Biochemist: What is the starting design, and how does it sit on its target?

The target, a Bacteroidales ankyrin repeat domain-containing protein or one domain of it: MRKEQPLIQYDIKVLLALVKSLQGDKVFFKFLAENGYLELAAWSNCVRGDIEALKWLFNNEYPTLAVLSNAIDGEKHAVRWIEHTKDEFLIHFAAACRGDQKSFMWFKAKELQVFIYMITEIREVLKVQVKDSIFWYRWKW

The starting 68-residue minibinder: MEEIIKLFKEFVKNITPEKFEKLVKAIKKLDDKEDLVDLYILFYKEAYEDSDDYFSDLLMILLEKISK

The two are predicted to dock like this:
């Protein structure tokens, strides 16, 4: 089975394109999709609330990226799953996206500047989503 | 797959340990990855108000099966 590439291991130019795609820049989304980084393009849409991208990630062997998006949102089960990986980067990344100051400082202390940019952008996306998160969650019978 | 969805909707209306165990047993019999992913998304969307550890446990069970 193919191993999912850890987010920290992508080339910096690719990670910068991901930051732009998270901002909503369709040019960089297309760059990722067309140059062998479709999982990152999908993930940027997933973080921005696209449920079909979440489904795609699971169905295409990217469960860590899929669960990470949910952990960024603070979903209890996803946070537990990320914690069980014992991956310091993933744990701090998700927590920093939720506003945890200690985790943000972990990135500053390690001089992981591109991820500081990425966390900052994701936090802006989450601020916009607060009003709209109810649209996809409803309790019905 | 339809039986699991029915069991889940009944569970959501009235949460009991008996319904939880029935739902878990049904999920354990399901092996199709695409069906498991569809259930995860359905349960995740329907159980947004996560005040009960049962929902977190169901989602974790589905994730374990999906990640195999």

Structural biologist: All the structures and outcomes here are model predictions, and experiments might find otherwise. The binder lays its third and fourth helices across a mostly helical surface. Its V37, Y40, I41, M60, L63 and I66 cover a patch that includes target F58, H77 and W81. Its K33, D38, D53 and D57 form salt bridges with target E61, K55, K76 and R80, respectively. Each trial alters the template, meaning the best binder so far, and is judged against it.

Biochemist: Trial 1 is K45E/Y48Q/S56K/M60A. What do the original residues touch?

Structural biologist: On the target, K45 grazes Y137, Y48 rests against it, S56 hydrogen-bonds to R80, and M60 covers W81 and H84. The variant ranks far worse and is dropped. The model cannot place it reliably. Lysine near target R80 may be repelled, and alanine gives up nonpolar surface, but neither swap is tested alone.

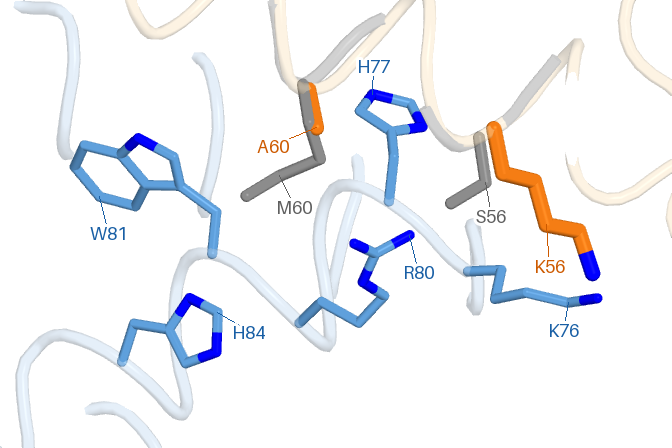
M60A and S56K near target K76, R80 and W81, with the variant overlaid on the earlier pose, old side chains gray, new ones orange and target residues blue. Dashes in these pictures mark polar contacts in a single prediction; some don't hold up in repeat predictions, and the text doesn't count them.

Biochemist: What about V37I/Y44F in trial 2?

Structural biologist: V37 meets target K55, F58 and N59. Y44 hydrogen-bonds to target N70 and lies against E75, H77 and Y137. The pair is predicted to bind worse, so the template stays. No dependable pose emerges. Isoleucine might crowd its site, or phenylalanine might sit poorly among polar neighbors without a hydroxyl.

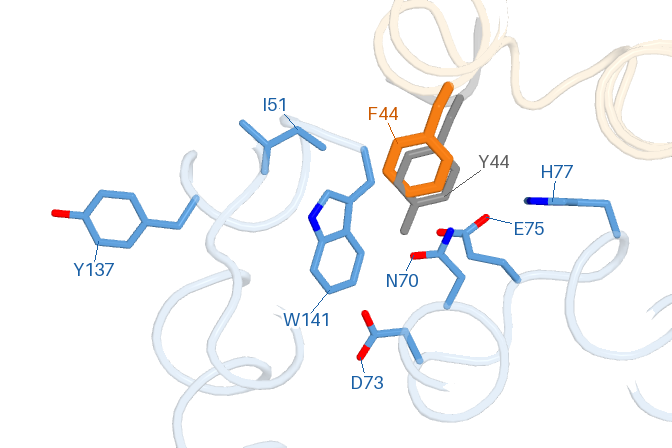
Y44F beside target N70, E75, H77 and Y137.

Biochemist: Trial 3 tries I5V/Y44S.

Structural biologist: I5 is away from the target, and Y44 has the contacts just described. The ranking is about level, and the template is unchanged. Serine only brushes target E75, and binder V37 loses target N59. Apparently the large ring at 44 is dispensable.

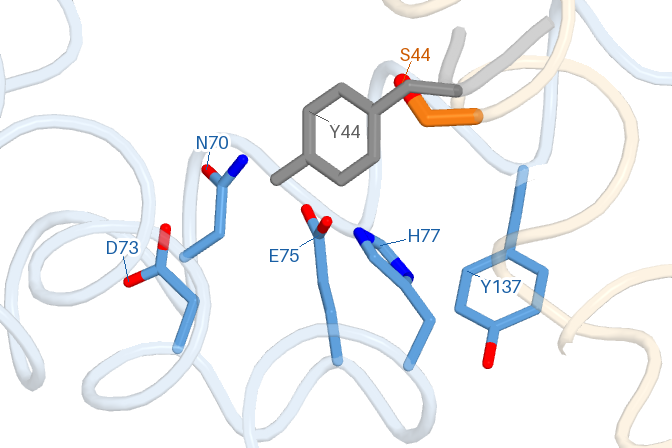
Y44S near target N70, E75 and H77.

Biochemist: And trial 4, D38N/Y48R/D50I/L59H?

Structural biologist: D38 pairs with target K55, Y48 leans on target Y137, D50 has no regular partner, and L59 touches target H77. By the model, this variant is less likely to bind, and it is set aside. Its placement is uncertain. Removing a salt bridge's charge or making a nonpolar contact more polar could each be costly.

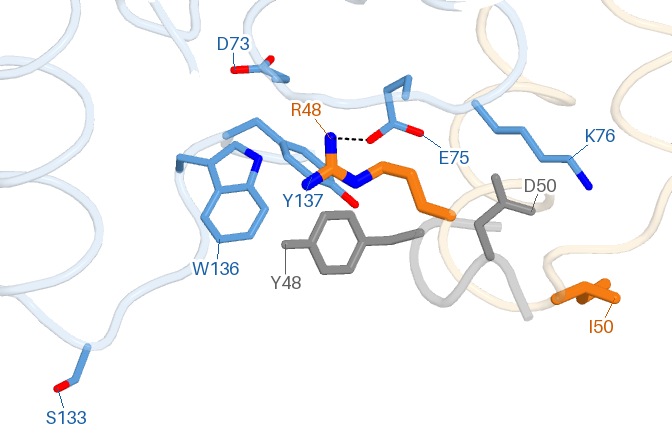
Y48R and D50I near target E75, K76 and Y137.

Biochemist: Trial 5 makes E46N/M60L.

Structural biologist: E46 has no lasting contact, while M60 lies over target W81 and H84. Predicted binding hardly changes, so neither swap is kept. Leucine meets target R80 and W81, and binder I41 shifts from target K55 toward L54. Another sizable nonpolar side chain seems acceptable at 60.

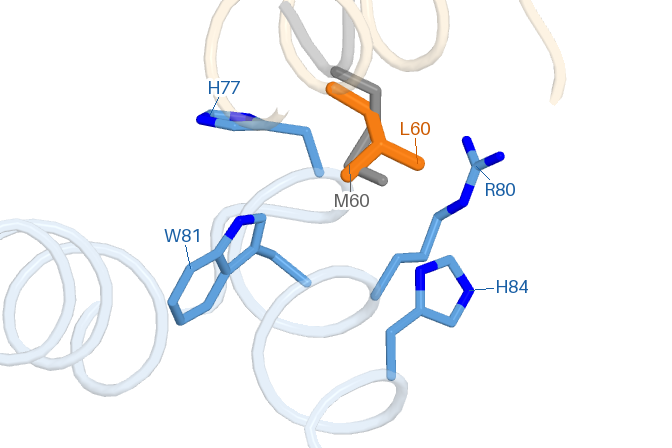
M60L among target H77, R80, W81 and H84.

Biochemist: How does E34Y/E46N fare in trial 6?

Structural biologist: E34 just reaches target N59, and E46 is outside the interface. The result is computed to be roughly neutral, and the template stands. Tyrosine settles against N59, and binder K33 gains a hydrogen bond to the backbone of target F58. Extra contact at this edge seems to add little.

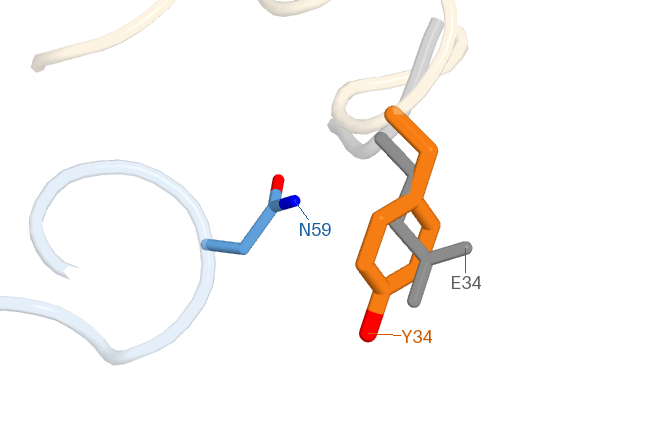
E34Y next to target N59.

Biochemist: Trial 7 is I41V/S67A.

Structural biologist: I41 contacts target I51 and K55, and S67 skims target P63 and W81. The modelled interface improves, making this the new template. Valine keeps both partners, while alanine sits more fully against the proline and tryptophan. Alanine favors helices and suits nonpolar neighbors, which may explain the gain, though valine could contribute.

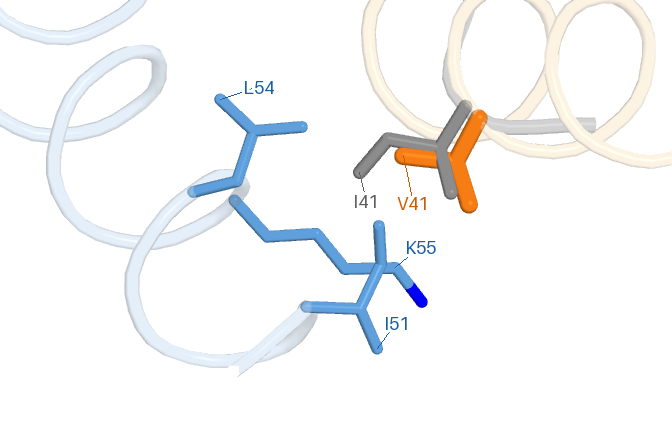
I41V beside target I51, L54 and K55.

Biochemist: What happens with S56D/L59I in trial 8?

Structural biologist: S56 hydrogen-bonds to target R80, and L59 rests on target H77. This pair is predicted to bind better and is carried forward. Aspartate takes over the salt bridge to target K76 from binder D53, and isoleucine stays on H77. Binder K45 picks up target I51 as V41 lets go of it. An acid plausibly suits this basic patch, although the two swaps are not separated.

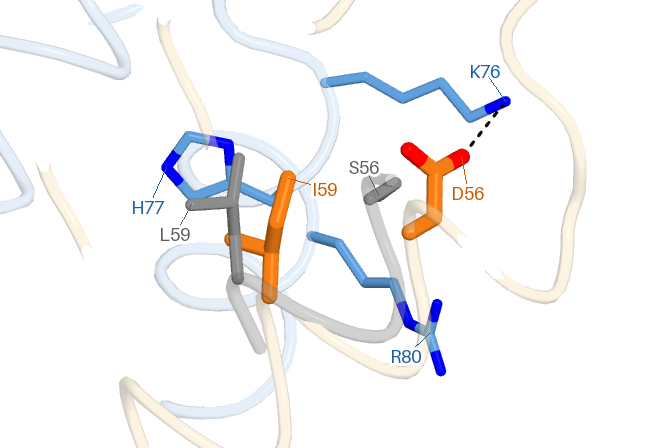
S56D and L59I facing target K76, H77 and R80.

Biochemist: Trial 9 brings M60I/E64D.

Structural biologist: In this template M60 touches target H77, R80 and W81, and E64 has no consistent partner. The variant ranks better and becomes the template. Isoleucine contacts H77 and R80, while aspartate hydrogen-bonds to W81, perhaps because the shorter acid lines up with the indole NH. The backbone of binder S51 also bonds to target K76, while Y44 loses its bond to target N70.

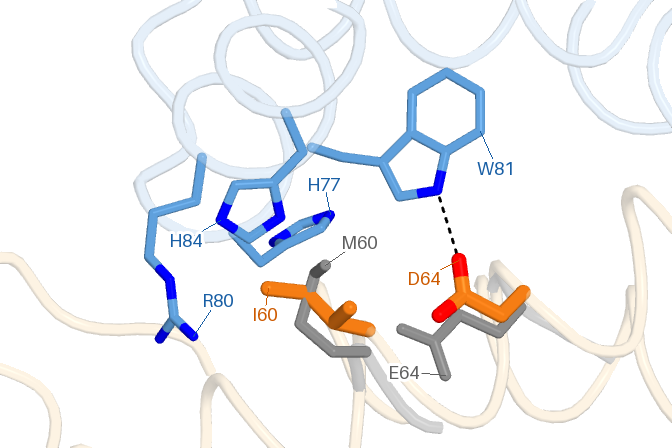
M60I and E64D near target H77, R80 and W81.

Biochemist: And Y40N/L63F, in trial 10?

Structural biologist: Y40 lies against target F58 and H77 and hydrogen-bonds to N70 and H77. L63 nestles among target F58, V67 and W81. The change is computed to be strongly unfavorable and is discarded. The model finds no convincing arrangement. Asparagine probably cannot match tyrosine's reach, and phenylalanine may be too bulky at 63.

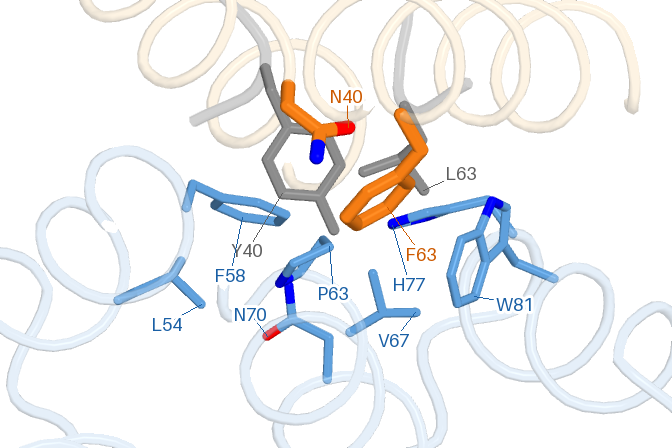
L63F and Y40N near target F58, V67, N70 and W81, with the variant overlaid on the earlier pose.

Biochemist: Trial 11 is I59F/I60M.

Structural biologist: Both isoleucines touch target H77, and I60 also reaches R80. The modelled interface deteriorates sharply, so both stay. Phenylalanine still meets H77, and methionine spans target R80, W81 and H84, but binder Y44, K45 and S51 lose contacts. Since methionine served at 60 earlier, I suspect the rigid ring at 59, though that is unproven.

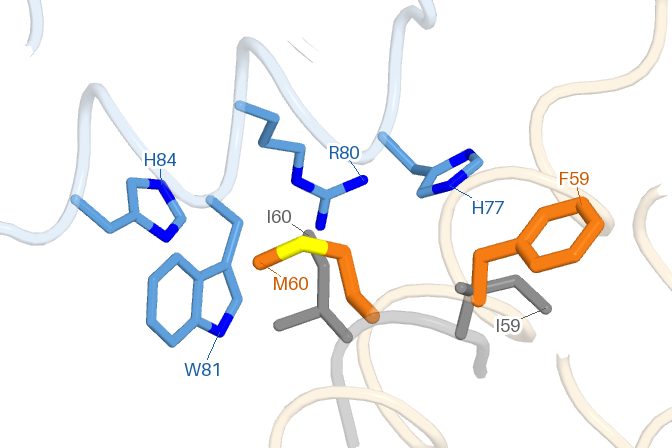
I60M and I59F beside target H77, R80, W81 and H84.

Biochemist: What does Y44E/A47M do in trial 12?

Structural biologist: Y44 now contacts target L54, N70, E75 and H77, and A47 lightly touches E75. The variant is predicted to bind much worse and is not retained. Glutamate hydrogen-bonds to N70 but puts its negative charge close to E75. Methionine presses against E75 and H77, and binder Y40 loses its hold on H77. Repulsion and that displacement are both plausible causes.

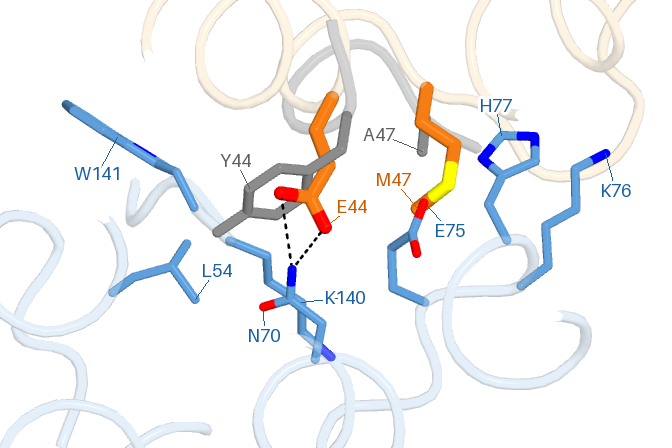
Y44E and A47M near target N70, E75 and H77.

Biochemist: Trial 13 tries V41E/D56Y.

Structural biologist: V41 lies alongside target K55, and D56 pairs with target K76. This ranks far below the template, which remains. Glutamate forms a salt bridge with K55 and touches target W141, while tyrosine spreads over target K76, H77 and R80. These new contacts may fail to repay the loss of the acid at 56 and of binder V37's contact with K55.

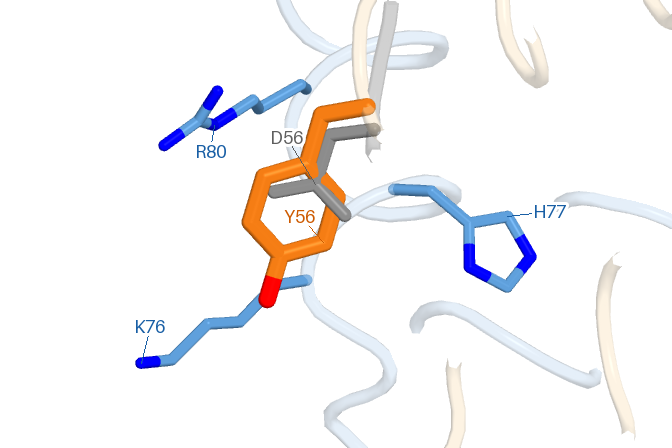
D56Y facing target K76, H77 and R80.

Biochemist: How about Y44N/D53E in trial 14?

Structural biologist: Y44 still meets target L54, N70, E75 and H77, and D53 is only marginally in touch with target K76 and R80. The model makes binding less likely, and we keep the template. Asparagine hydrogen-bonds to E75 and H77, glutamate finds no stable partner, and binder K45 loses target I51. With serine tolerated at 44 earlier, the contacts offer no clear explanation.

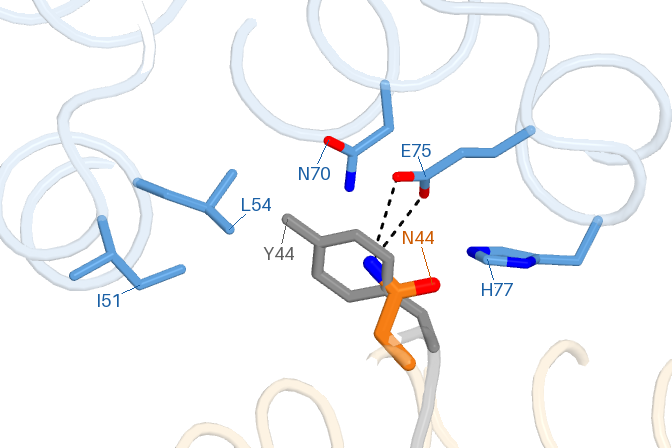
Y44N near target N70, E75 and H77.

Biochemist: Trial 15 is Y40F/D57Y.

Structural biologist: Y40 hydrogen-bonds to target N70 and H77 with its ring against F58, and D57 forms a salt bridge with target R80. Predicted binding is far worse, and both swaps are dropped. No pose can be trusted. One swap removes the hydrogen-bonding hydroxyl and the other the charge, so either could be responsible.

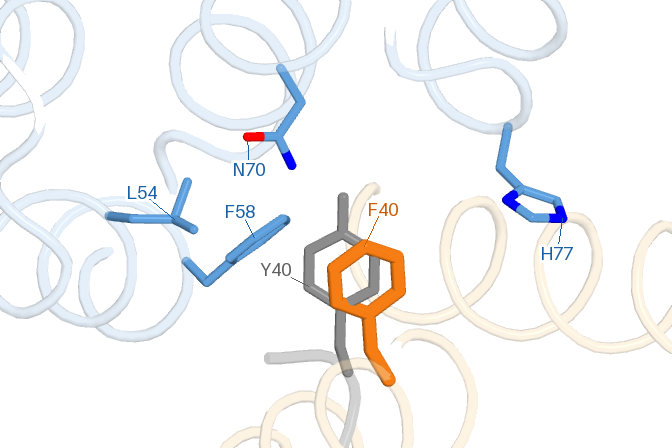
Y40F among target L54, F58, N70 and H77.

Biochemist: And trial 16, F20Y/Y44T/Y48R/L63I?

Structural biologist: F20 and Y48 have no persistent target contacts in this template. Y44 sits by target L54, N70, E75 and H77, and L63 by target F58, V67 and W81. The set is computed to be favorable and becomes the template. Threonine touches H77, isoleucine keeps V67 and W81, and the other two remain free. Binder D56 gains H77, and I60 moves from H77 to W81. Compact branched residues may let the helices settle better, but no single swap can take the credit.

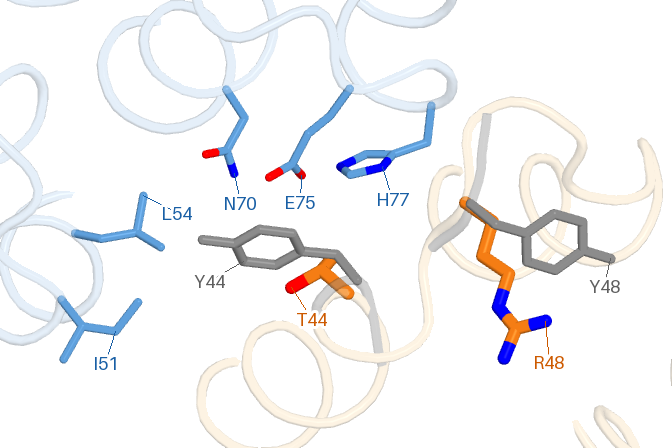
Y44T and Y48R with target L54, N70, E75 and H77.

Biochemist: Trial 17 makes I59M/K68A.

Structural biologist: I59 rests against target H77, and the terminal K68 is clear of the target. The variant ranks better, so both swaps go forward. Methionine holds on to H77, and alanine stays unengaged. Binder T44 trades H77 for a hydrogen bond to target E75, A47 meets E75, and R48 bonds backbone to backbone with target K76. Flexible methionine may let the neighboring loop draw closer.

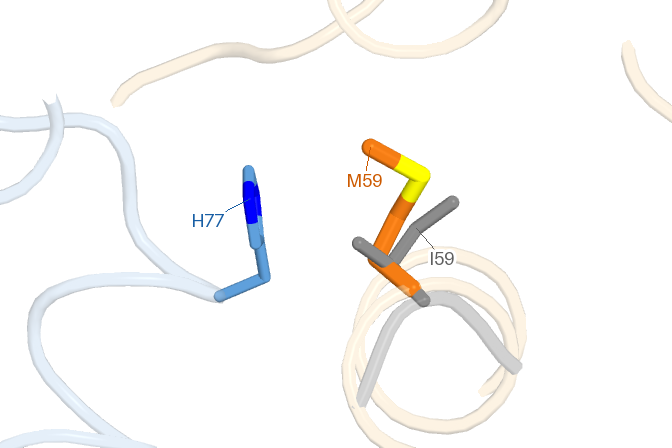
I59M against target H77.

Biochemist: What of E34L/K45L in trial 18?

Structural biologist: E34 brushes target N59, and K45 now lies against target W139. The ranking is essentially unchanged, and the template stays. L34 gains contact with N59, while L45 loses W139. The effects may cancel, or both may be minor.

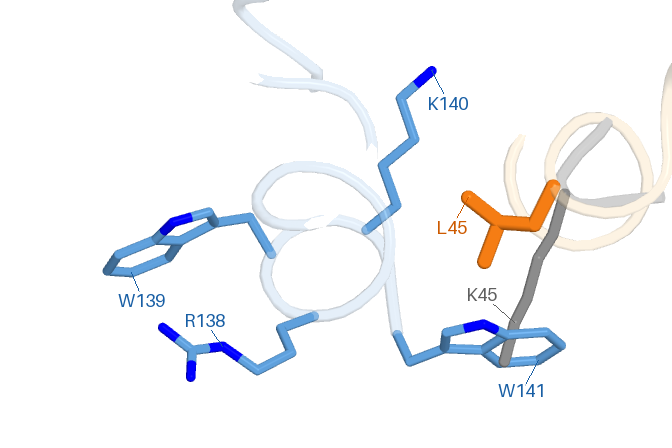
K45L near target R138, W139, K140 and W141.

Biochemist: Which design comes out best overall?

Structural biologist: The template from trial 17, which ranks far better than the start and has a confidently predicted interface. It carries F20Y/I41V/Y44T/Y48R/S56D/L59M/M60I/L63I/E64D/S67A/K68A.

Its sequence: MEEIIKLFKEFVKNITPEKYEKLVKAIKKLDDKEDLVDLYVLFTKEAREDSDDYFDDLMIILIDKIAA

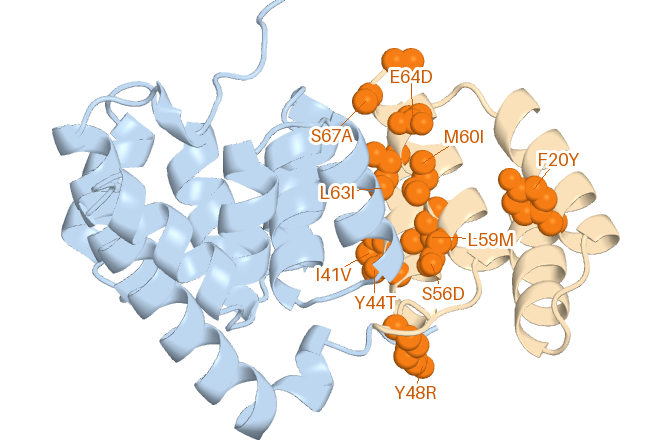
The whole final complex, with the target pale blue, the binder pale orange and side chains that differ from the start as orange spheres.

Biochemist: So what does this target want from a binder?

Structural biologist: The predictions favor tyrosine at binder position 40, with its ring on target F58 and hydrogen bonds to N70 and H77. Around it they favor aliphatic side chains: valines at 37 and 41 by target K55, methionine at 59 on H77, isoleucines at 60 and 63 by W81, isoleucine at 66 on F58, and alanine at 67 on P63.

They also favor complementary charges, with aspartates at 53, 56 and 57 facing target K76 and R80, aspartate at 38 facing K55, and lysine at 33 facing E61. Threonine at 44 and aspartate at 64 supply hydrogen bonds to target E75 and W81.

The predictions argue against replacing Y40, putting an acid at 41 or 44, lysine or tyrosine at 56, or a ring at 57, 59 or 63, and shrinking 60 to alanine. All those swaps come in combinations, so each warning is an inference.